# Shaping a helical minibinder against a cyclic nucleotide-binding domain

The target is a cyclic nucleotide-binding domain-containing protein from Alphaproteobacteria.

Target sequence: MKLPLPVDQFIRHQPRLVISQGLPVISAGIATDQAYYLMSGKAKDISASRVKKAFDAGDMISFVAFLALDSYATDVIAKTRCEVLAIPRHVIEDQWGSEDIASWVFACSMASDVVKKQNPTMVDYVK

Starting binder, 82 residues: SEERERILEELEKMIEELLDEMEKSLDKLDSPEAIQDFLEIASEVLELLFIFLFAARGNPEFQKEFRRLFRRFRRIWERFKQ

Predicted complex (target, then binder):
């Protein structure tokens, strides 16, 4: 899906990162302190062979992992030059929680269920 | 802005179409592949709802639509989990 985030003063203050082709957008083990929105380019989760782990402009990158986990579990690599917004966790928590705290709590719980069901190896995986 | 409202309307349509697909698939979750497809659609809906919520900031009409869409999403998920 491709859709730009709406521009307002709040969005203009978020860090905008340029990632060269072949470099990581997200590295496994990095804390989920920021969510990533792909402004332009293409990225791929390299821990998965499935095409469904590809990201295009307008996608939140690994957003379910952001909601579900304390650390990102997989590497996401720029397939082309990418421009990415890095949105701090507290910005998302404040925005979502101030609108509807019940939906925030549900979203986080649901994301945990999704990760467990999609990735049984993460549950059984020796770390 | 007019662009933001157009984006919100398009998002709403996309979310509704995905929710329709999720709801239709509930009776057909008879394989691991079908379940994985369902979870991928659910993940996409979750992402779109976040973008919608963020885009609806300061617009009570669209904030009301977010709550409607989210409530439907939750009901479908609860049927899946039953």
């Amino acid at each position: 899906m491709k859709l730009p985030l709406p521009v307002d003063q709040f969005i203009r203050h978020q860090p905008r990162l340029v990632i060269s082709q072949g470099l990581p957008v997200i590295s496994a083990g990095i804390a989920t302190d920021q969510a990533y929105y792909l402004m332009s380019g293409k990225a791929k989760d390299i821990s998965a062979s499935r095409v469904k782990k590809a990201f295009d402009a307008g996608d939140m990158i690994s957003f379910v992992a952001f909601l579900a986990l304390d650390s990102y579990a997989t590497d996401v690599i720029a397939k082309t030059r990418c421009e990415v917004l890095a949105i701090p966790r507290h910005v998302i928590e404040d925005q979502w929680g101030s609108e509807d705290i019940a939906s925030w709590v549900f979203a986080c719980s649901m994301a945990s269920d999704v990760v467990k069901k999609q990735n049984p190896t993460m549950v059984d995986y020796v770390k | 802005s007019e662009e933001r409202e157009r984006i919100l309307e398009e998002l709403e349509k996309m979310i509704e179409e995905l929710l329709d697909e999720m709801e239709k698939s509930l009776d057909k979750l008879d394989s691991p592949e079908a379940i994985q497809d369902f979870l991928e659609i659910a993940s996409e809906v979750l992402e779109l709802l976040f973008i919608f919520l963020f885009a609806a900031r300061g617009n009570p009409e669209f904030q009301k639509e977010f709550r409607r869409l989210f409530r439907r999403f939750r009901r479908i998920w609860e049927r899946f989990k039953q």

The site is a largely helical surface of the target, rich in nonpolar residues such as Phe63, Leu67, Trp96, Phe106 and Met110. Beside it lie the target's N-terminal loop and a loop carrying Asp59 and Met60. The binder's second helix runs across the site, with its first helix against the N-terminal loop and its third along the target's C-terminal helical stretch.

All structures and binding outcomes here come from computation, not from experiment. Each step makes substitutions in the binder and compares the result with the baseline, the best design so far.

## 1. Positions 36 and 57

With methionine in place of Gln36 and glutamine in place of Arg57, the design ranks about the same, so the starting binder remains the baseline. Met36, on the second helix, still lies against the target's Gln118 and also reaches its Arg50. Loop residue Gln57 keeps a hydrogen bond to the target's Gln95 but gives up arginine's salt bridge to Asp8 and packing on Phe10. Those contacts appear dispensable here.

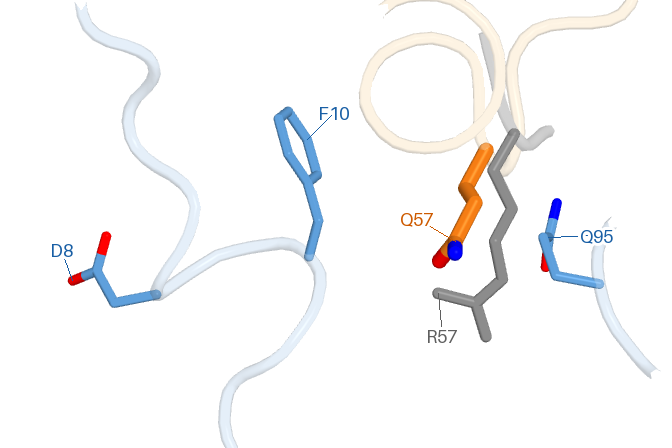
Glutamine (orange) in place of Arg57 (gray), with the target's Asp8, Phe10 and Gln95 in blue. In every panel, a dashed line is a polar contact in that particular model; the text counts only contacts that most of the models share.

## 2. Positions 4 and 73

Serine in place of Arg4, together with tyrosine in place of Phe73, is predicted to impair binding. Arg4, on the first helix, rests on the target's Pro6 and pairs with its Asp8; the short, neutral serine holds neither. On the third helix, Tyr73 still meets the target's Met110 but brings a hydroxyl toward a nonpolar neighbor. Either could explain the loss, and both are dropped.

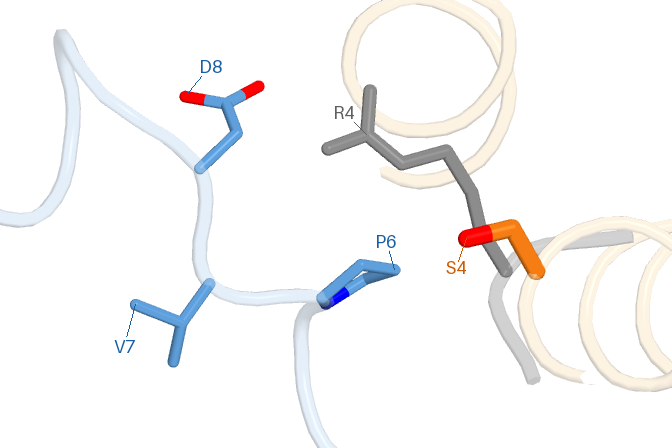
Serine in place of Arg4, beside the target's Pro6, Val7 and Asp8.

## 3. Positions 10 and 50

Aspartate goes in place of Glu10 and tyrosine in place of Phe50, and the modelled interface improves. Asp10 settles against the target's Leu3, which glutamate only grazes. Tyr50, midway along the second helix, keeps the ring's packing on the target's Met60, Phe63, Ile92 and Trp96 and adds a hydrogen bond to its Gln95. Tyrosine plausibly suits a nonpolar pocket with a polar rim, though the credit cannot be divided. Both substitutions enter the baseline.

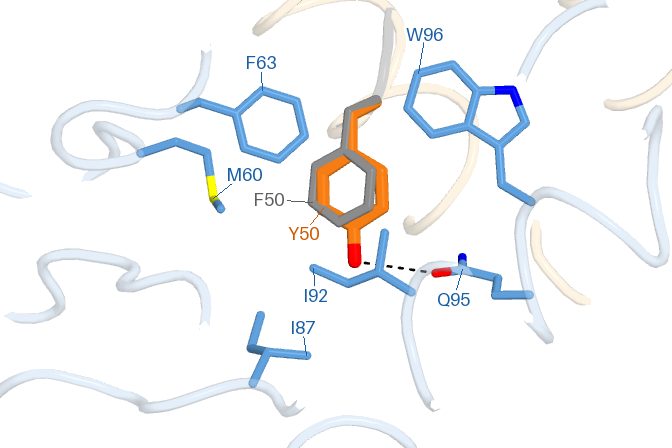
Tyrosine in place of Phe50, among the target's Met60, Phe63, Ile92, Gln95 and Trp96.

## 4. Positions 36 and 81

Methionine in place of Gln36 and glutamine in place of Lys81 are predicted to be harmless, though no gain, and the baseline stands. Met36 stays on the target's Gln118 while losing touch with its Arg50. Near the binder's C terminus, Gln81 turns a salt bridge with the target's Asp113 into a hydrogen bond, suggesting that a neutral polar partner suffices.

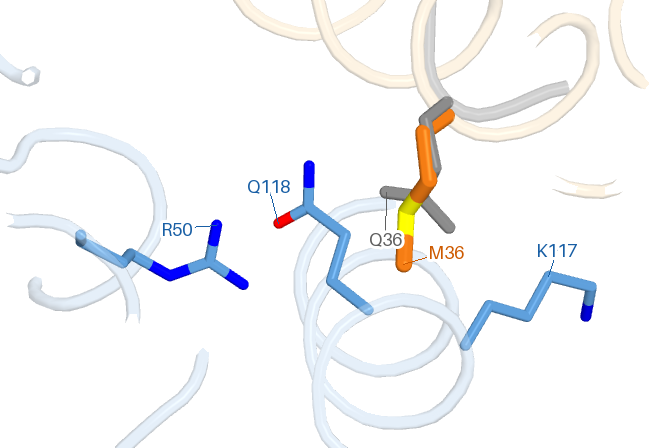
Methionine in place of Gln36, near the target's Arg50, Lys117 and Gln118.

## 5. Positions 39 and 81

Predicted binding is much weaker with isoleucine in place of Leu39 and aspartate in place of Lys81. Ile39 retains the target's Lys117 and Gln118 and adds Val114. Asp81 pairs with the target's Lys117 but sits close to its negatively charged Asp113. Since neutral glutamine is tolerated here, repulsion is a reasonable suspect, although beta-branched isoleucine may also sit less well in the helix. Neither is kept.

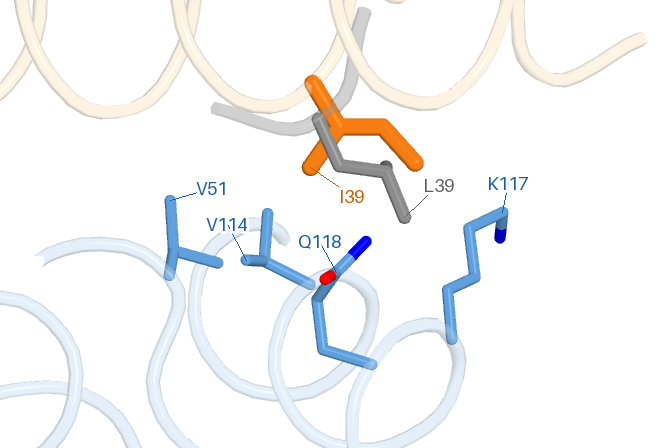
Isoleucine in place of Leu39, facing the target's Val114, Lys117 and Gln118.

## 6. Positions 47 and 54

With arginine in place of Glu47 and lysine in place of Phe54, both on the second helix, the design ranks far worse and is discarded. The binder shifts on the target. Arg47 trades salt bridges with the target's Lys2 and Lys52 for one with Asp59, plus a hydrogen bond to the Gly58 backbone. Lys54 keeps only the target's Ile11, losing Phe10 and Gln95. A charge replacing a ring in this greasy patch probably costs much, but the two effects are entangled.

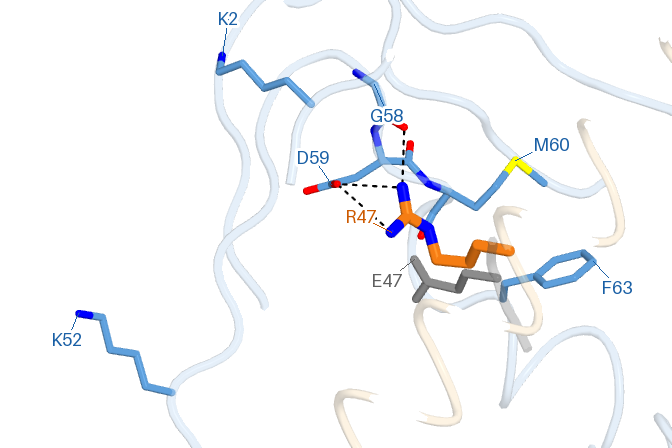
Arginine in place of Glu47, with the target's Lys2, Lys52, Gly58, Asp59 and Met60.

## 7. Positions 50 and 54

Phenylalanine in place of Tyr50 and valine in place of Phe54 make the modelled interface deteriorate, so the baseline holds. Phe50 fills the same pocket without the hydrogen bond to the target's Gln95. Val54 reaches the target's Phe10 but no longer Ile11 or Gln95. Valine is nonpolar, so size may matter at 54 as well as greasiness, though the change at 50 could contribute.

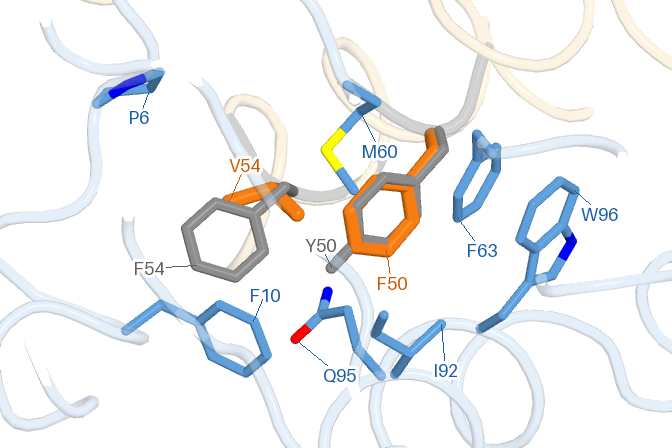
Phenylalanine in place of Tyr50 and valine in place of Phe54, with the target's Phe10, Met60, Gln95 and Trp96.

## 8. Positions 37 and 51

Glutamate in place of Asp37, with leucine in place of Ile51, leaves the ranking essentially unchanged and is not adopted. Glu37 loses aspartate's salt bridge to the target's Arg50, and the binder's Glu40 loses its own. Leu51 covers the target's Leu5 and Met60 as isoleucine does, and adds Tyr37. Either aliphatic shape seems to fit, and the peripheral ion pairs seem to count for little.

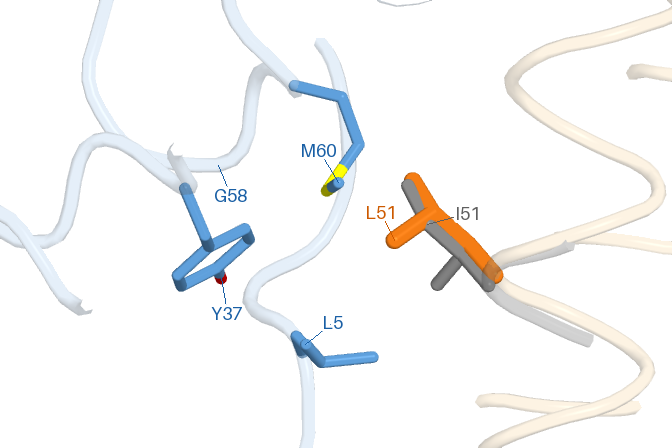
Leucine in place of Ile51, beside the target's Leu5, Tyr37 and Met60.

## 9. Positions 42 and 57

Phenylalanine in place of Ala42 and tyrosine in place of Arg57 are predicted to be very harmful. Ala42, on the second helix, only brushes the target's Met110, whereas phenylalanine presses on Met110 and Val114. Tyr57 leaves the target's Phe10 and finds no steady partner, and the binder's Leu39 loses the target's Lys117. Glutamine at 57 also lacks the Phe10 contact without penalty, so crowding at 42 is a plausible cause, though unproven. The baseline keeps both original residues.

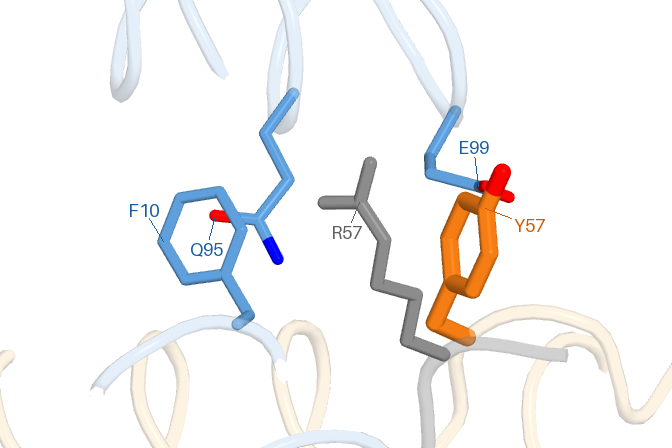
Tyrosine in place of Arg57, near the target's Phe10, Gln95 and Glu99.

## 10. Positions 39 and 46

The design ranks worse with valine in place of Leu39 and proline in place of Leu46, and is set aside. Val39 exchanges the target's Lys117 for Val114 while keeping Gln118. Leu46 nestles against the target's Leu67 and Ala107, but proline makes only glancing contacts. Proline also lacks the backbone NH that a helix needs, so both packing and the second helix itself may suffer.

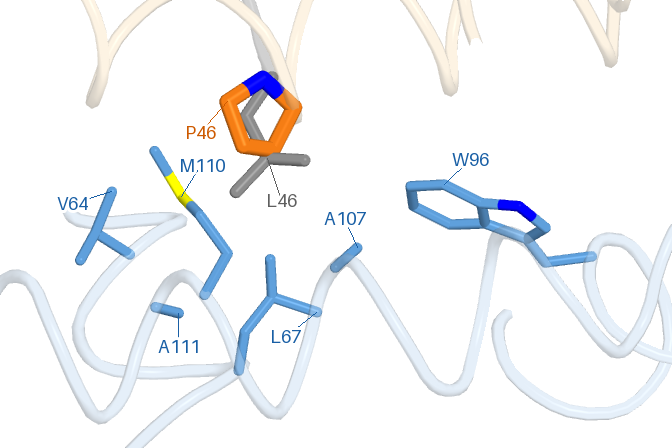
Proline in place of Leu46, opposite the target's Leu67, Trp96, Ala107 and Met110.

## 11. Positions 40 and 46

Aspartate in place of Glu40 and lysine in place of Leu46 rank far worse, leaving the baseline as it is. The model cannot place this binder reliably, so there are no new contacts to read. In the baseline, Glu40 pairs with the target's Arg50, and aspartate preserves that charge. Lysine would push a charge against the target's nonpolar Leu67 and Ala107, which makes it the likelier cause.

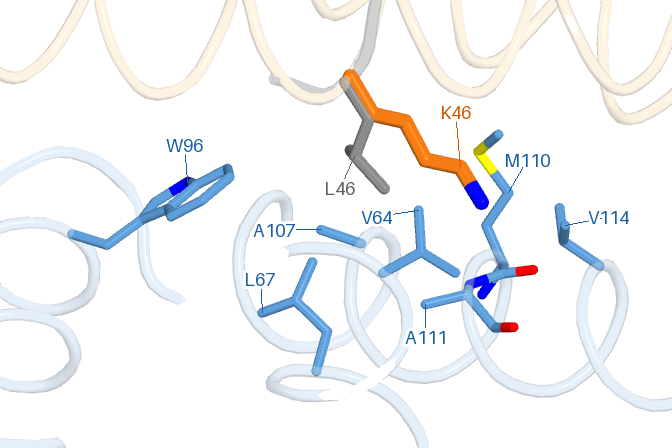
Lysine in place of Leu46, laid onto the baseline's pose, with the target's Val64, Leu67, Ala107 and Met110.

## 12. Positions 66 and 70

Tryptophan in place of Phe66 and methionine in place of Phe70, a turn apart on the third helix, are predicted to improve binding. Trp66 keeps the target's Trp96 and extends to Glu99 and Asp100. Met70 holds the target's Ser103 and Phe106, exchanging Ala107 for Trp96. The larger ring may cover more surface while flexible methionine adapts beside it. The pair is carried forward as the new baseline.

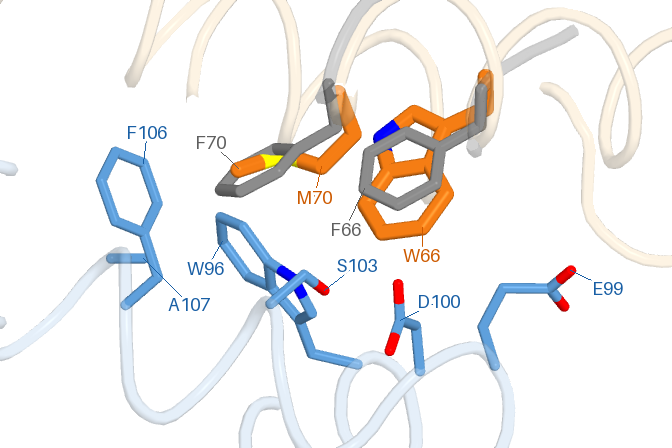
Tryptophan in place of Phe66 and methionine in place of Phe70, against the target's Trp96, Glu99, Asp100, Ser103 and Phe106.

## 13. Positions 63 and 74

Predicted binding barely moves with leucine in place of Gln63 and methionine in place of Arg74, and neither is retained. Leu63 lies on the target's Glu99 as glutamine does. Met74 keeps the target's Phe106 and adds Ser103. These third-helix positions seem to contribute through their carbon chains more than their polar tips.

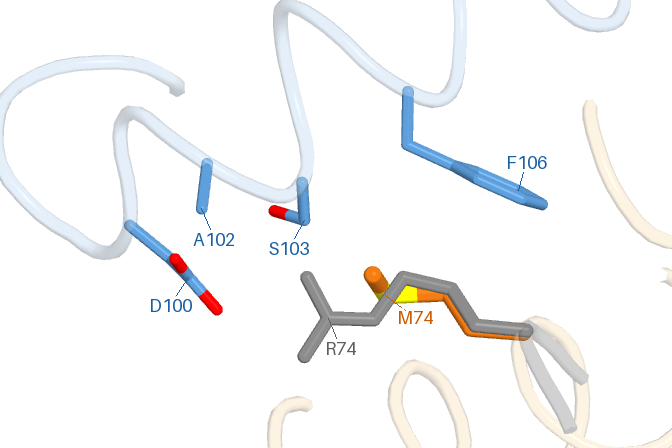
Methionine in place of Arg74, near the target's Ser103 and Phe106.

## 14. Positions 35 and 40

Lysine in place of Ile35, with aspartate in place of Glu40, is predicted to impair binding severely, and the baseline stays. No trustworthy arrangement of the complex emerges. Beforehand, Ile35 has no steady target partner and Glu40 only skims the target's Gln118, so the contacts do not explain the result. One possibility is that Ile35 supports the binder's own fold, a job poorly suited to a charged residue.

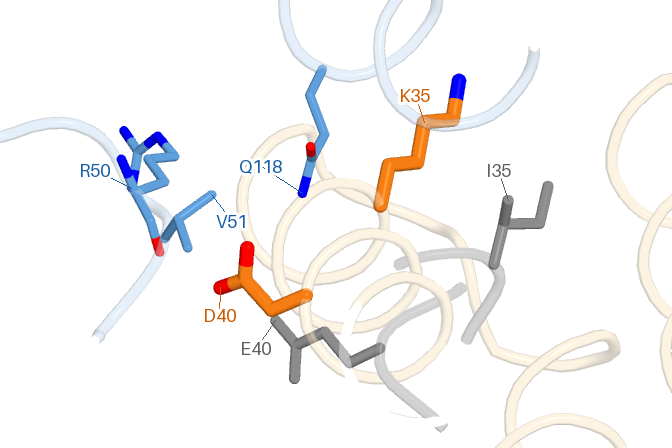
Aspartate in place of Glu40 and lysine in place of Ile35, with the target's Arg50, Val51 and Gln118.

## 15. Positions 40 and 63

With aspartate in place of Glu40 and leucine in place of Gln63, the design ranks level with the baseline and does not replace it. Asp40 gains a salt bridge to the target's Arg50 and a hydrogen bond to its Gln118, while Leu63 stays on its Glu99. The added polar contacts bring no evident benefit. Because Asp40 is tolerated here, the lysines at 46 and 35 look responsible for the losses in steps 11 and 14.

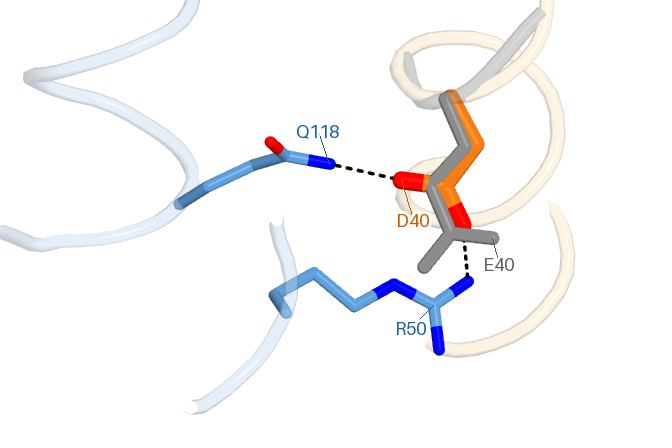
Aspartate in place of Glu40, with the target's Arg50 and Gln118.

## 16. Positions 14 and 70

The modelled interface deteriorates sharply with valine in place of Met14 and tyrosine in place of Met70; both are rejected. Val14, on the first helix, makes firmer contact with the target's Met1. Tyr70 hydrogen-bonds to the backbone of the target's Ser103 but loses Trp96, and the binder's Trp66 loses the target's Asp100. Phenylalanine serves at 70 in earlier baselines, so the hydroxyl is more suspect than the ring. Valine could also weaken the binder's own packing.

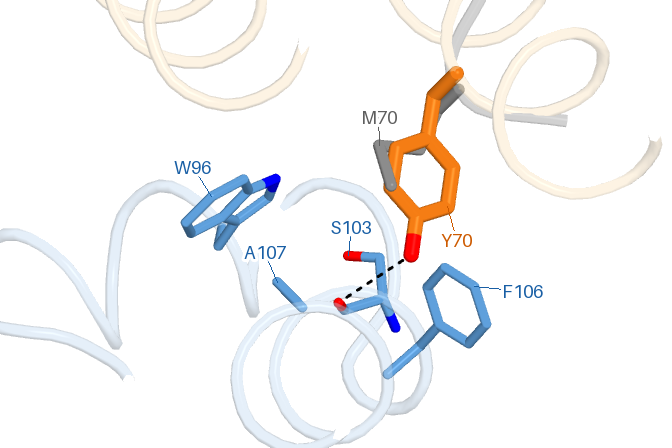
Tyrosine in place of Met70, among the target's Trp96, Ser103 and Phe106.

## 17. Positions 50 and 70

Leucine in place of Tyr50 and phenylalanine in place of Met70 are predicted to be harmless overall, and the baseline is unchanged. Leu50 still contacts the target's Met60, Phe63, Ile92 and Trp96, but not Gln95. Phe70 meets the same target residues as methionine. Unless the two effects cancel, nonpolar filling matters more at 50 than the hydrogen bond, and methionine is not essential at 70.

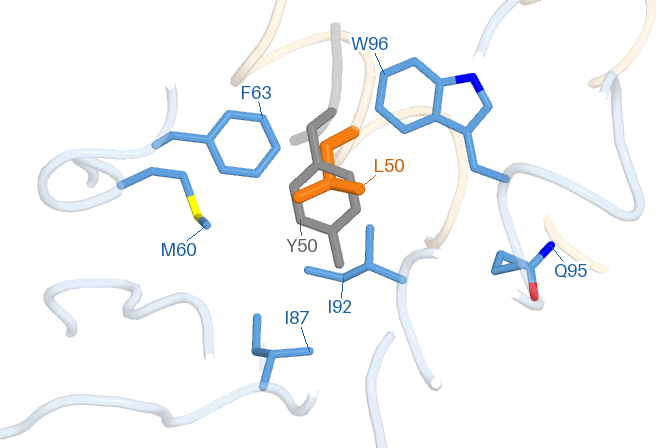
Leucine in place of Tyr50, surrounded by the target's Met60, Phe63, Ile92, Gln95 and Trp96.

## 18. Positions 47 and 73

Lysine in place of Glu47 and tyrosine in place of Phe73 make predicted binding far weaker, so neither is kept. Lys47 escapes the like charge of the target's Asp59 but forfeits the salt bridge to Lys2 and the hydrogen bond to the Met60 backbone. The binder's Ile51 and Phe54 also lose the target's Leu5. Tyr73 retains the target's Phe106 and Met110. A positive charge at 47 again accompanies a large loss, but Tyr73 is also present in step 2's decline, so blame remains uncertain.

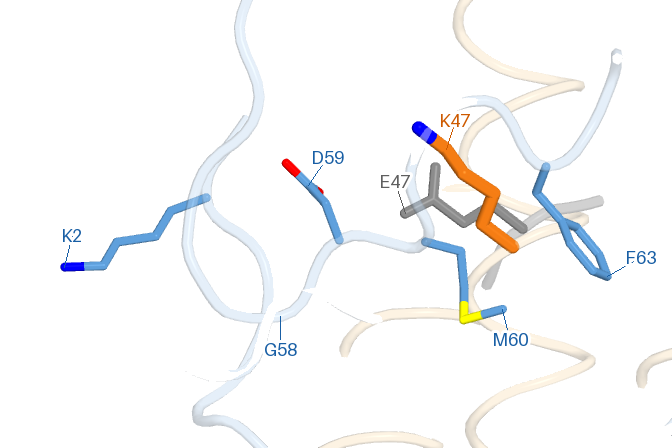
Lysine in place of Glu47, near the target's Lys2, Asp59, Met60 and Phe63.

## 19. Positions 36 and 44

Methionine in place of Gln36 and lysine in place of Glu44 rank about the same as the baseline, which is retained. Met36 drops a hydrogen bond to the backbone of the target's Lys117 but packs against its Arg50 and Gln118. Lys44 leaves the target's Lys2 to pair with Asp59, and the binder's Glu47 loses its Lys2 salt bridge. That bridge alone therefore seems unlikely to explain the losses seen with a positive charge at 47.

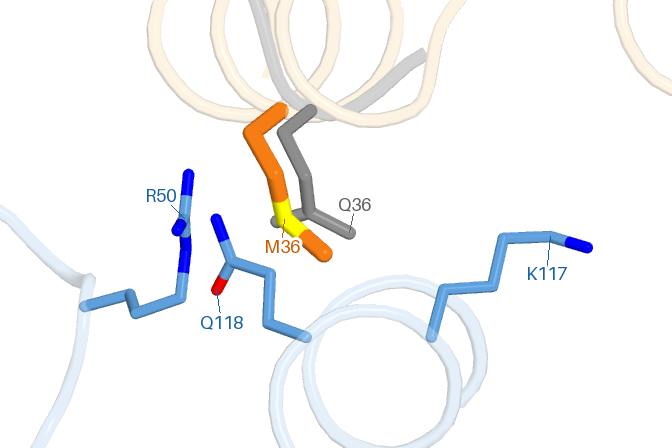
Methionine in place of Gln36, beside the target's Arg50, Lys117 and Gln118.

## The best design

The best design is the one from step 12, carrying Asp10, Tyr50, Trp66 and Met70. It ranks better than the starting binder, and its interface is modelled with confidence.

Final sequence: SEERERILEDLEKMIEELLDEMEKSLDKLDSPEAIQDFLEIASEVLELLYIFLFAARGNPEFQKEWRRLMRRFRRIWERFKQ

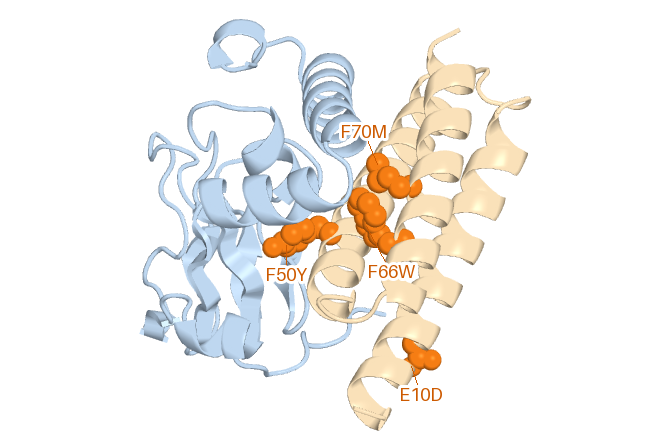
The final complex, with the target in pale blue, the binder in pale orange and the side chains that differ from the start as orange spheres.

## What this target wants from a binder

The predictions favor a nonpolar stripe along the binder's second helix. Leucine at 46 meets the target's Leu67, Ala107 and Met110. Tyrosine at 50, with leucine tolerated, fills the pocket around the target's Met60, Phe63 and Trp96. Isoleucine or leucine at 51 and a large ring at 54 cover the target's Leu5, Phe10 and Ile11.

On the third helix, they favor tryptophan at 66 with methionine or phenylalanine at 70, over the target's Trp96 and Phe106. The binder's Phe73 and Trp77 continue that cover to the target's Met110, though Trp77 is never varied.

Around this core, the predictions favor keeping the binder's Arg4, Leu39 and Glu47, and lysine or glutamine at 81 opposite the target's Asp113. Binder positions 36, 37, 40, 44, 63 and 74 accept the changes tried, and extra salt bridges there bring no predicted gain.

Since substitutions always come in pairs, the warnings are inferences. The predictions disfavor lysine at 35, 46 or 54, positive charge at 47, aspartate at 81, proline at 46, valine at 54, a bulky ring at 42, and tyrosine at 70 or 73.